Side-chain swaps in a minibinder against a Bet v I/major latex protein domain

The target is a Bet v I/major latex protein domain-containing protein from Acereae, and the sequence used may cover just one domain of it. The binding site is a mostly helical surface where lysines lie beside hydrophobic side chains. The binder has 64 residues and meets this surface with two helices. All structures and outcomes here are computed rather than measured, so every statement about binding is a prediction from a modelled interface.

Target sequence: MSKCGKVSADVEIKSPGDKFHEMVACKPYLLSKCSPEAIQTVDLLEGQWGKQGYIACWNFSFDGKPSKNTTIAEELDFKNKSGTWKTIEGNLTELYKNFKIILQVTSSEENGSSLAKWTLEYEKLNDNAPDPTTMLQILVDYGKRADAYLTQALLQCN

Starting binder: QSKEEIIEELQSQLEQAEDDFVEGFIEANKAESPEDEATAMSAASEQYKRMNELEQQIAEVRSQ

Modelled complex:
């Protein structure tokens, strides 16, 4: 039987949560230019960056091998700082269906930091498919780099 | 100049500002002194502000 699965990771971020969410949702290509080690390019195939329904192709490295993930931005919520990207094509479809990348950013007034929660939701096509923890780690590292860029840029400018 | 031509020019400027932001951060990571790191990050911060301004200008033109 196919198995529905879910894995999550939390990343503490120092940048303002709304700016972090905006960079990921609206300018994911920019982060890959700064740090191309895991994600080399993010290309817009259809729609507009930052608009719900945009289609993008993510070219990344997985276990040292080139891979692609074409996604549709299924939901973008700038008020609540969340986003959902659903895989529609690429190497992940060999192992999973209904594969979704979910970002939720929450802010804390208590210590002035925000939390970025990455969640992968999926259904395995066969029992031998692993949980996508390597993909989750790629997103965690990507988010840490985005946070570093924003934190440094905003503190130096202002 | 047509609306489309204005947007194309602003998009070209936005792409340049994005490239300059990336270069500033790369140079900050390479910096061997705190002074050079701060200079590179100040340049990156100016380009981040420029990117936001250009996006606002593009949105304004499109709304007309």
């Amino acid at each position: 039987m196919s198995k529905c699965g879910k894995v999550s990771a939390d990343v503490e971020i120092k940048s303002p949560g709304d700016k972090f969410h905006e960079m990921v949702a609206c300018k994911p290509y920019l982060l890959s230019k700064c740090s191309p080690e895991a994600i080399q390019t993010v290309d817009l195939l259809e729609g507009q960056w930052g608009k719900q329904g945009y289609i993008a192709c993510w070219n990344f490295s997985f276990d040292g091998k080139p891979s692609k993930n074409t996604t549709i931005a299924e939901e973008l919520d700038f008020k609540n700082k969340s986003g959902t990207w659903k895989t529609i094509e690429g190497n992940l479809t060999e192992l999973y269906k209904n594969f979704k990348i979910i970002l939720q950013v929450t802010s804390s007034e208590e210590n002035g930091s925000s939390l970025a929660k990455w969640t992968l939701e999926y259904e395995k096509l066969n029992d031998n498919a692993p949980d996508p923890t390597t993909m989750l780690q790629i997103l965690v590292d990507y988010g840490k780099r985005a946070d570093a860029y924003l934190t440094q840029a905003l503190l130096q400018c202002n | 100049q047509s609306k489309e031509e204005i947007i194309e020019e602003l998009q070209s400027q936005l792409e340049q500002a994005e490239d300059d932001f990336v270069e500033g951060f790369i140079e900050a990571n390479k910096a061997e002194s705190p002074e050079d790191e701060a200079t590179a990050m100040s340049a990156a911060s100016e380009q981040y502000k420029r990117m936001n301004e250009l996006e606002q200008q593009i949105a304004e033109v499109r709304s007309q």

The site comprises target helix residues K19, E22, M23, Y29, L30, K33, C34, Y149, L150, Q152, A153 and L154, plus loop residues K27, L155 and C157. Each trial is made on, and compared with, the best design so far, called the incumbent. Swaps always refer to the binder.

Trial 1. E37K+S45A, both in helix 2, is expected to reduce affinity. In the starting design, binder E37 has no lasting contact, while S45 hydrogen-bonds to the backbone of target A153 and C157. Alanine lacks that hydroxyl, and lysine reverses a charge near a lysine-rich site. The variant cannot be placed reliably, so neither explanation can be checked. The starting design remains the incumbent.

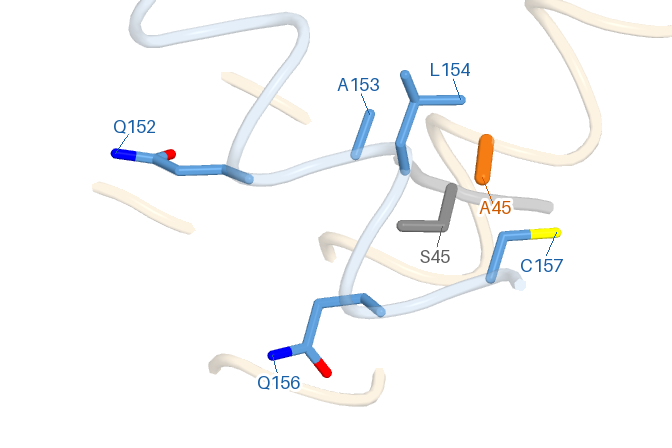
S45A near target Q152, A153, Q156 and C157, with the old side chain gray, the new one orange and target residues blue. These views use one predicted model apiece and draw its polar contacts as dashes; the discussion ignores those that don't recur across predictions.

Trial 2. With F25I+I26R in helix 1, computed binding goes up. Binder F25 rested against target Y149, and the smaller, branched I25 reaches both Y149 and C34. Binder I26 had no regular partner, whereas the long R26 donates a hydrogen bond to the backbone of target K33. Binder N29 also gains a hydrogen bond to target Y149, while binder M41 leaves target Q156. Either swap could be responsible, and both enter the incumbent.

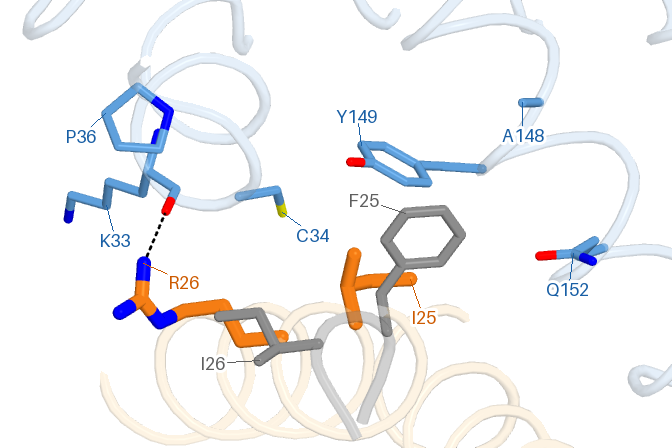
F25I+I26R with target K33, C34 and Y149.

Trial 3. N52E, in helix 2, gives a predicted gain. The neutral asparagine had no persistent contact, but the longer, negatively charged glutamate forms a salt bridge with target K19. Since the swap comes alone, this new charge pair is the likely cause. E52 is carried forward.

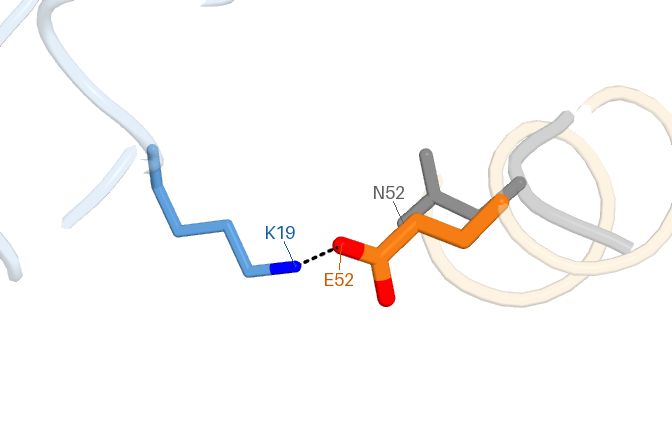
N52E with target K19.

Trial 4. The modelled interaction gets weaker with S45T+R62Q, both in helix 2. Binder T45 still touches target A153, but trades serine's hydrogen bond to that backbone for one to target Q156. Binder K49 also meets target C157. At position 62, a faint contact with target Q48 disappears. Threonine's branching may fit this helical position poorly, though the contacts do not settle the cause. The incumbent stays.

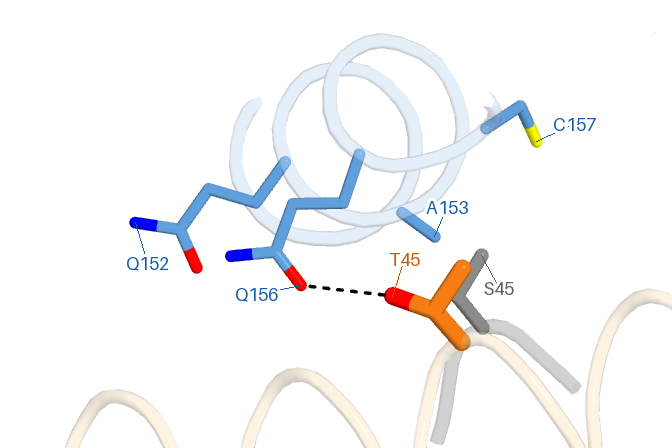
S45T with target Q152, A153, Q156 and C157.

Trial 5. E18M+E52D, one swap in each helix, brings a predicted loss. Binder E18 made a salt bridge to target K27 and a hydrogen bond to target Y29. Methionine can make neither, and simply lies against target Y29, L30 and K33. The pose shifts: binder D52 pairs with target K27 instead of K19, and binder E15 and D19 pair with target K33. These new bridges apparently fail to compensate, especially as binder V22 and I25 leave target C34 and R26 loses its backbone hydrogen bond. Neither swap is kept.

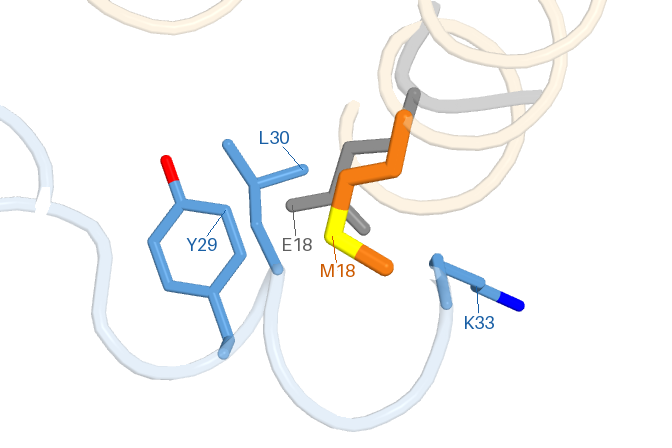
E18M with target Y29, L30 and K33, the old binder laid onto the new pose.

Trial 6. Computed binding goes down for D19N+E52A. In helix 1, binder position 19 only grazes target K33, whether as aspartate or asparagine. In helix 2, A52 has no way to keep the salt bridge to target K19. That loss is the likelier cause and agrees with trial 3, although both swaps remove negative charge. The incumbent is unchanged.

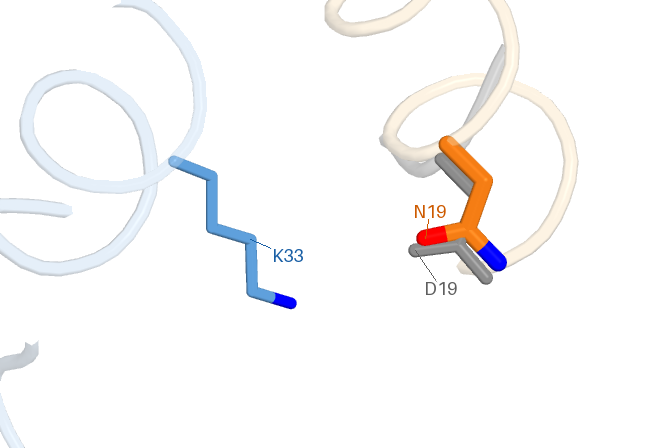
D19N with target K33.

Trial 7. E18F+E55N is expected to reduce affinity sharply. Binder E18 in helix 1 and E55 in helix 2 both form salt bridges with target K27, and neither replacement is charged. Asparagine would relieve the like-charge approach of binder E55 to target E22, but leaving K27 without these partners probably costs more. This remains an inference, as the model finds no dependable placement. The pair is dropped.

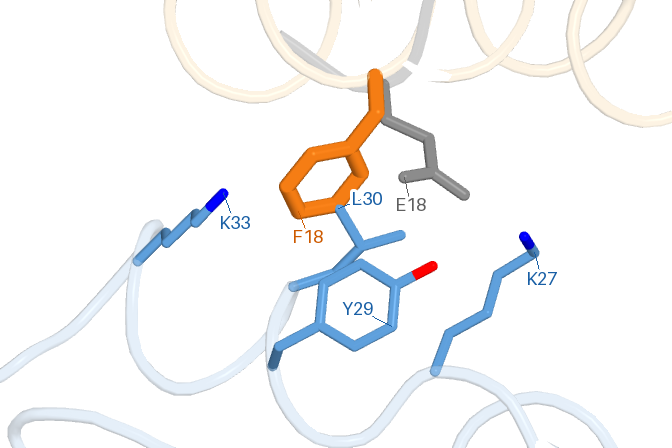
E18F with target K27, Y29, L30 and K33, the variant laid onto the earlier design's pose.

Trial 8. I25A, in helix 1, weakens the modelled interaction. Alanine still touches target C34 and Y149, but offers much less hydrophobic surface than isoleucine. The salt bridge from binder E18 to target K27 also disappears, suggesting that I25 helps seat the helix. The incumbent keeps I25.

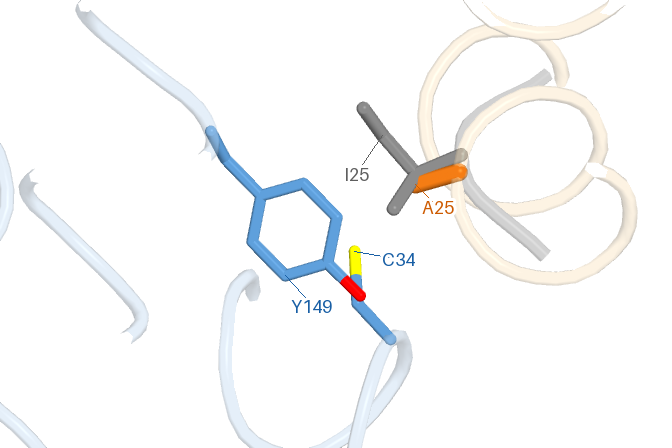
I25A with target C34 and Y149.

Trial 9. For F21E+E55F, the predicted loss is large. Binder F21, in helix 1, only brushes target L30, C34 and A153, yet a glutamate there would bring charge into nonpolar surroundings. In helix 2, F55 cannot make the salt bridge to target K27. Either could matter, and the variant's pose is too uncertain to say more. Both swaps are discarded.

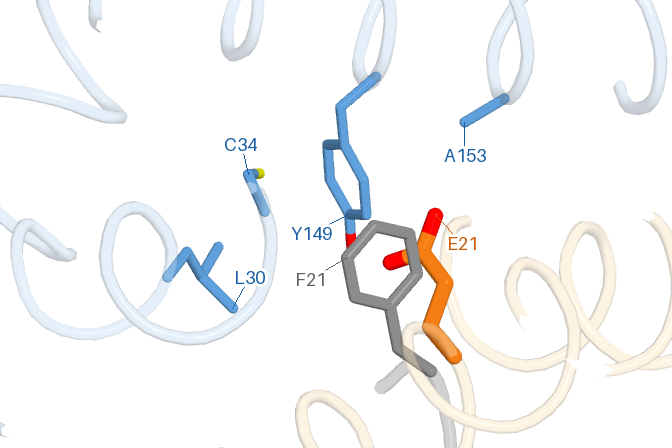
F21E with target L30, C34, Y149 and A153.

Trial 10. R26Y, in helix 1, sends computed binding far down. The arginine hydrogen-bonds to the backbone of target K33 and leans against C34. A rigid tyrosine probably cannot reproduce that reach and geometry. No trustworthy pose emerges, but the single swap shows how much the prediction depends on this position. R26 stays.

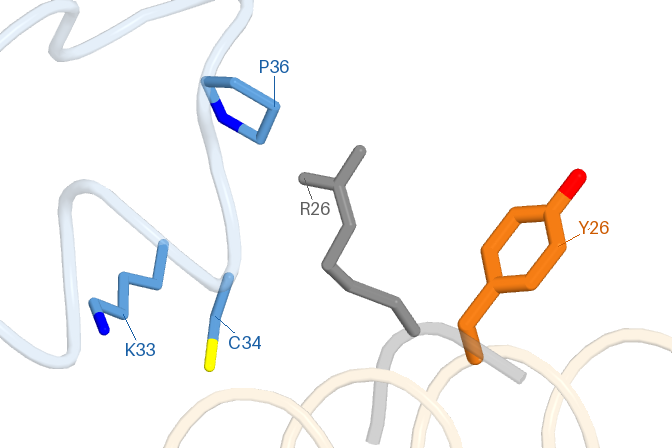
R26Y with target K33, C34 and P36.

Trial 11. A28L+M41Q is expected to enhance affinity. In helix 1, leucine extends to target Q152, with which alanine had no stable contact. In helix 2, methionine merely lay against that same residue, whereas the amide of Q41 hydrogen-bonds to its backbone and the side chain meets target L155. Binder S45 also bonds to the target Q152 backbone, and binder F21 settles against target A153. The credit cannot be divided, and the pair joins the incumbent.

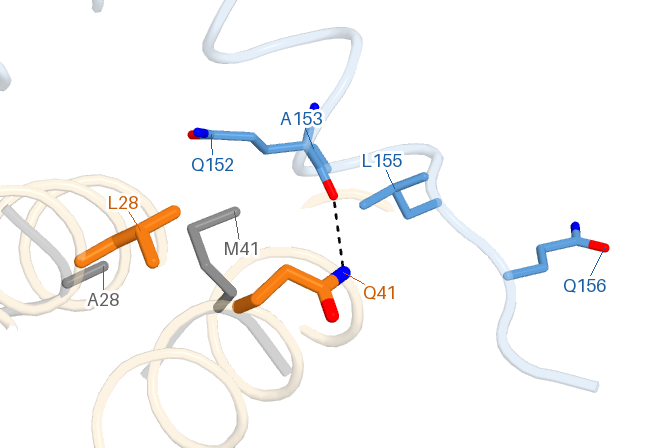
A28L+M41Q with target Q152, A153, L155 and Q156.

Trial 12. The modelled interaction gets stronger with S42Q+S45A, both in helix 2. Binder Q42 just reaches target C157, where serine had no steady partner. A45 gives up hydrogen bonds to the backbone of target Q152 and A153 for nonpolar contact with A153. Binder Q41 nestles against target Q152, while binder F21 and V22 draw away from target L30. The serine hydroxyl thus seems dispensable here, and alanine's preference for helices may help. S45A also appears in trial 1, with another partner and background, so its own effect is unresolved. Both swaps are carried forward.

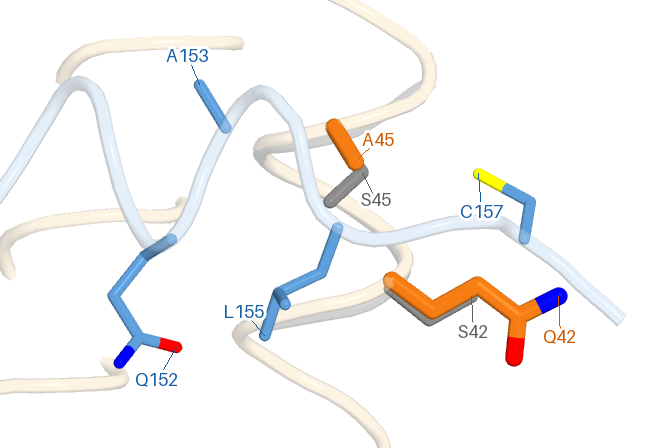
S42Q+S45A with target Q152, A153, L155 and C157.

Trial 13. M51W, in helix 2, produces a large predicted loss. Methionine lies along target K27, and tryptophan touches both K27 and L30, while binder Q41 loses its side-chain packing with target Q152. The bulky ring may disturb how the helix sits, though the contacts hardly account for so large a drop. The incumbent retains M51.

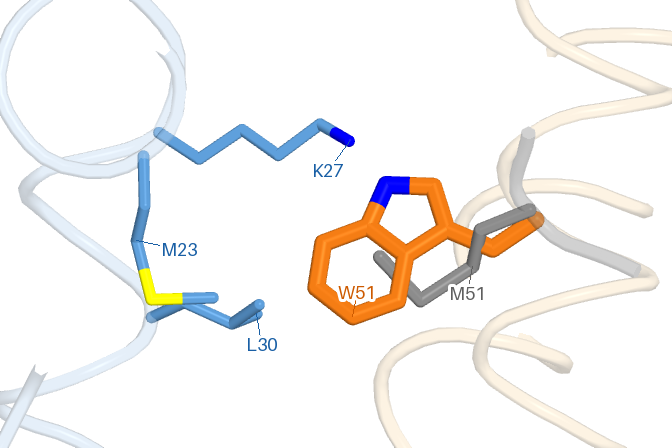
M51W with target M23, K27 and L30.

Trial 14. Computed binding goes up with N29I+R62H. In helix 1, binder N29 by now only skims target C34 and Y149, whereas isoleucine sets a hydrophobic surface against Y149. Binder R26 also comes to rest against target C34. Position 62, in helix 2, has no lasting contact before or after, making I29 the more plausible contributor, though it is not tested alone. This variant becomes the incumbent.

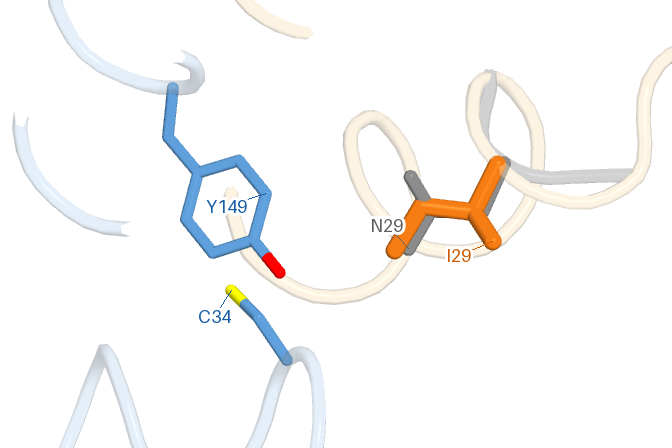
N29I with target C34 and Y149.

Trial 15. L28D+Y48I makes the modelled interaction much weaker. Binder L28, in helix 1, lies against target Q152, and Y48, in helix 2, spans target L150, A153 and L154. Aspartate replaces a nonpolar contact with a short, charged group, and isoleucine probably covers less of the patch than the aromatic ring does. With no credible pose, both explanations stay tentative. The incumbent stands.

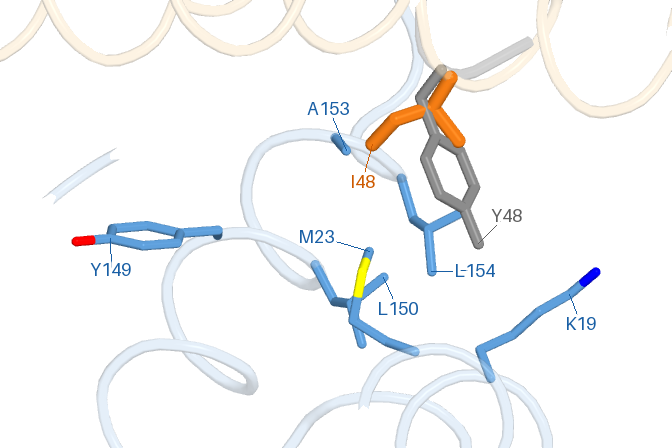
Y48I with target L150, A153 and L154, the variant laid onto the earlier design's pose.

Trial 16. V22I+E52D is expected to reduce affinity greatly. In helix 1, binder I22 keeps valine's contacts with target K33 and C34 and adds L30. In helix 2, the shorter D52 still forms the salt bridge to target K19. The contacts do not explain this result, though crowding at 22 or aspartate's poorer fit in helices could contribute. Neither swap is adopted.

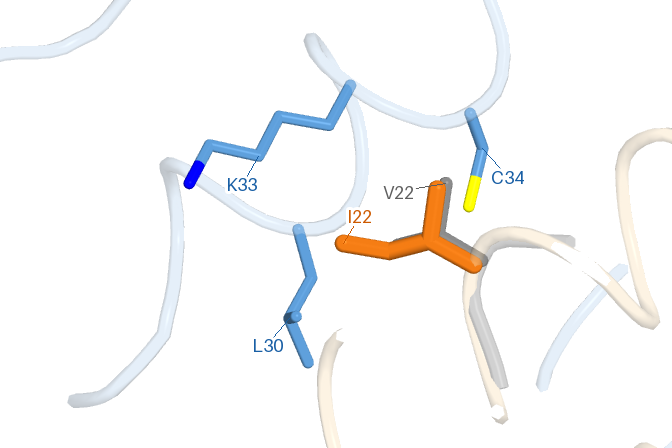
V22I with target L30, K33 and C34.

Trial 17. With E18D, in helix 1, computed binding falls steeply. Glutamate bridges to target K27, hydrogen-bonds to target Y29 and lies against Y29 and L30. Aspartate keeps the charge but is one methylene shorter, so reach probably matters as well as charge. The variant has no well-defined placement in which to confirm this. E18 stays.

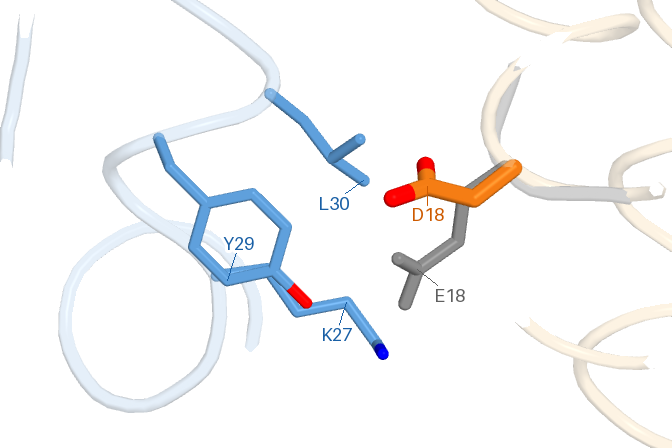
E18D with target K27, Y29 and L30, the variant laid onto the earlier design's pose.

Trial 18. A large predicted loss follows L28Y+M51F. Aromatic rings replace the helix 1 leucine beside target Q152 and the helix 2 methionine beside target K27. The model cannot settle on a pose. Poor tolerance of a rigid ring at 51 would agree with trial 13, but Y28 may be just as responsible. The incumbent holds.

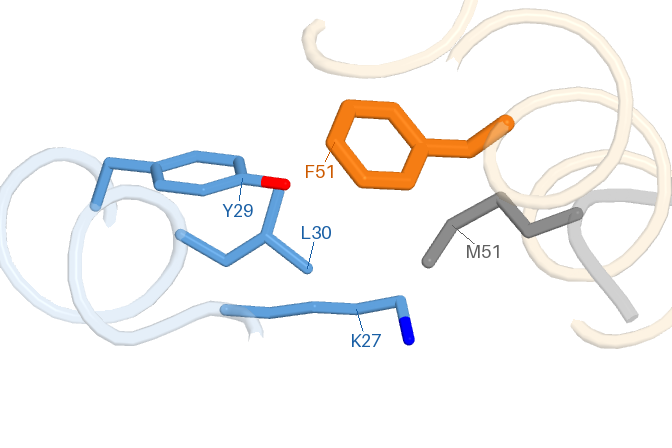
M51F with target K27, Y29 and L30.

Trial 19. I25M+E52D leaves the modelled interaction far weaker. In helix 1, the more flexible M25 touches target C34 and Y149, as isoleucine does. In helix 2, D52 scarcely reaches target K19, and the salt bridge is gone. Every variant with D52 has a predicted loss, but each carries another swap, and the bridge survives in trial 16, so short reach cannot be the whole explanation. The pair is not kept.

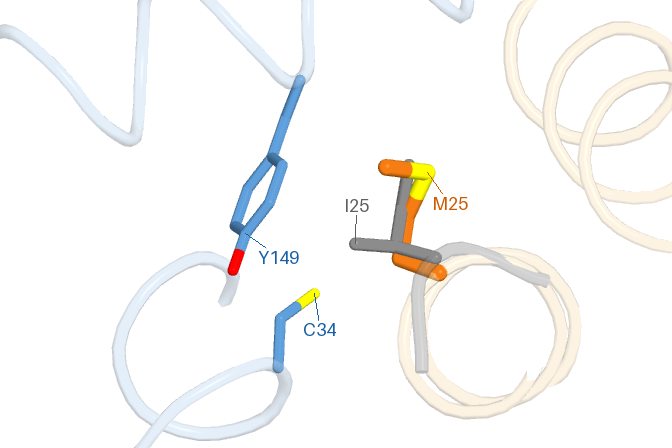
I25M with target C34 and Y149.

The best design overall is the incumbent from trial 14, carrying F25I+I26R+A28L+N29I+M41Q+S42Q+S45A+N52E+R62H. Its predicted binding is far stronger than that of the starting design, and its interface is modelled with confidence.

Final binder: QSKEEIIEELQSQLEQAEDDFVEGIRELIKAESPEDEATAQQAAAEQYKRMEELEQQIAEVHSQ

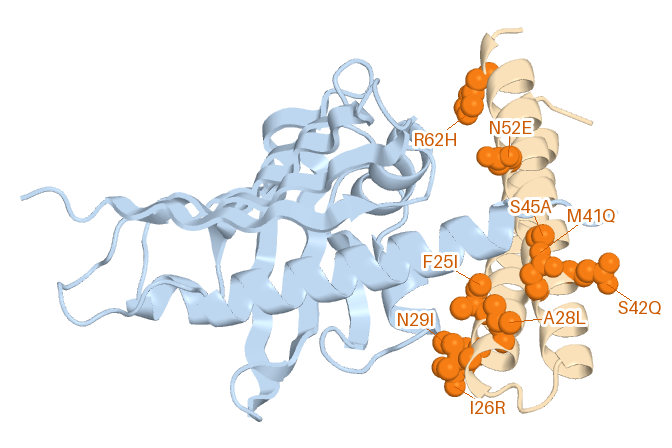
The whole final complex, with the target pale blue, the binder pale orange and side chains that differ from the start as orange spheres.

Against this target, the predictions favor glutamates that can reach its lysines: binder E18 for target K27 and Y29, binder E52 for target K19, and binder E55 for target K27, despite nearby target E22. They favor aliphatic side chains along helix 1, with V22 at target K33 and C34, I25 at C34 and Y149, L28 at Q152 and I29 at Y149. Long hydrogen-bond donors suit the exposed backbone, with binder R26 at target K33 and binder Q41 at target Q152. In helix 2, the favored design puts a small A45 against target A153, an aromatic Y48 across target L150, A153 and L154, and a flexible M51 beside target K27.

Single swaps argue most directly for adding glutamate at 52, and against shortening E18, shrinking I25, or placing tyrosine at 26 or tryptophan at 51. Paired swaps add less certain warnings against removing the charge at 18, 52 or 55, using aspartate at 52, putting acids at 21 or 28, and giving up the ring at 48. Throughout, the predictions favor side chains of the right length and shape over those that merely touch more of the target.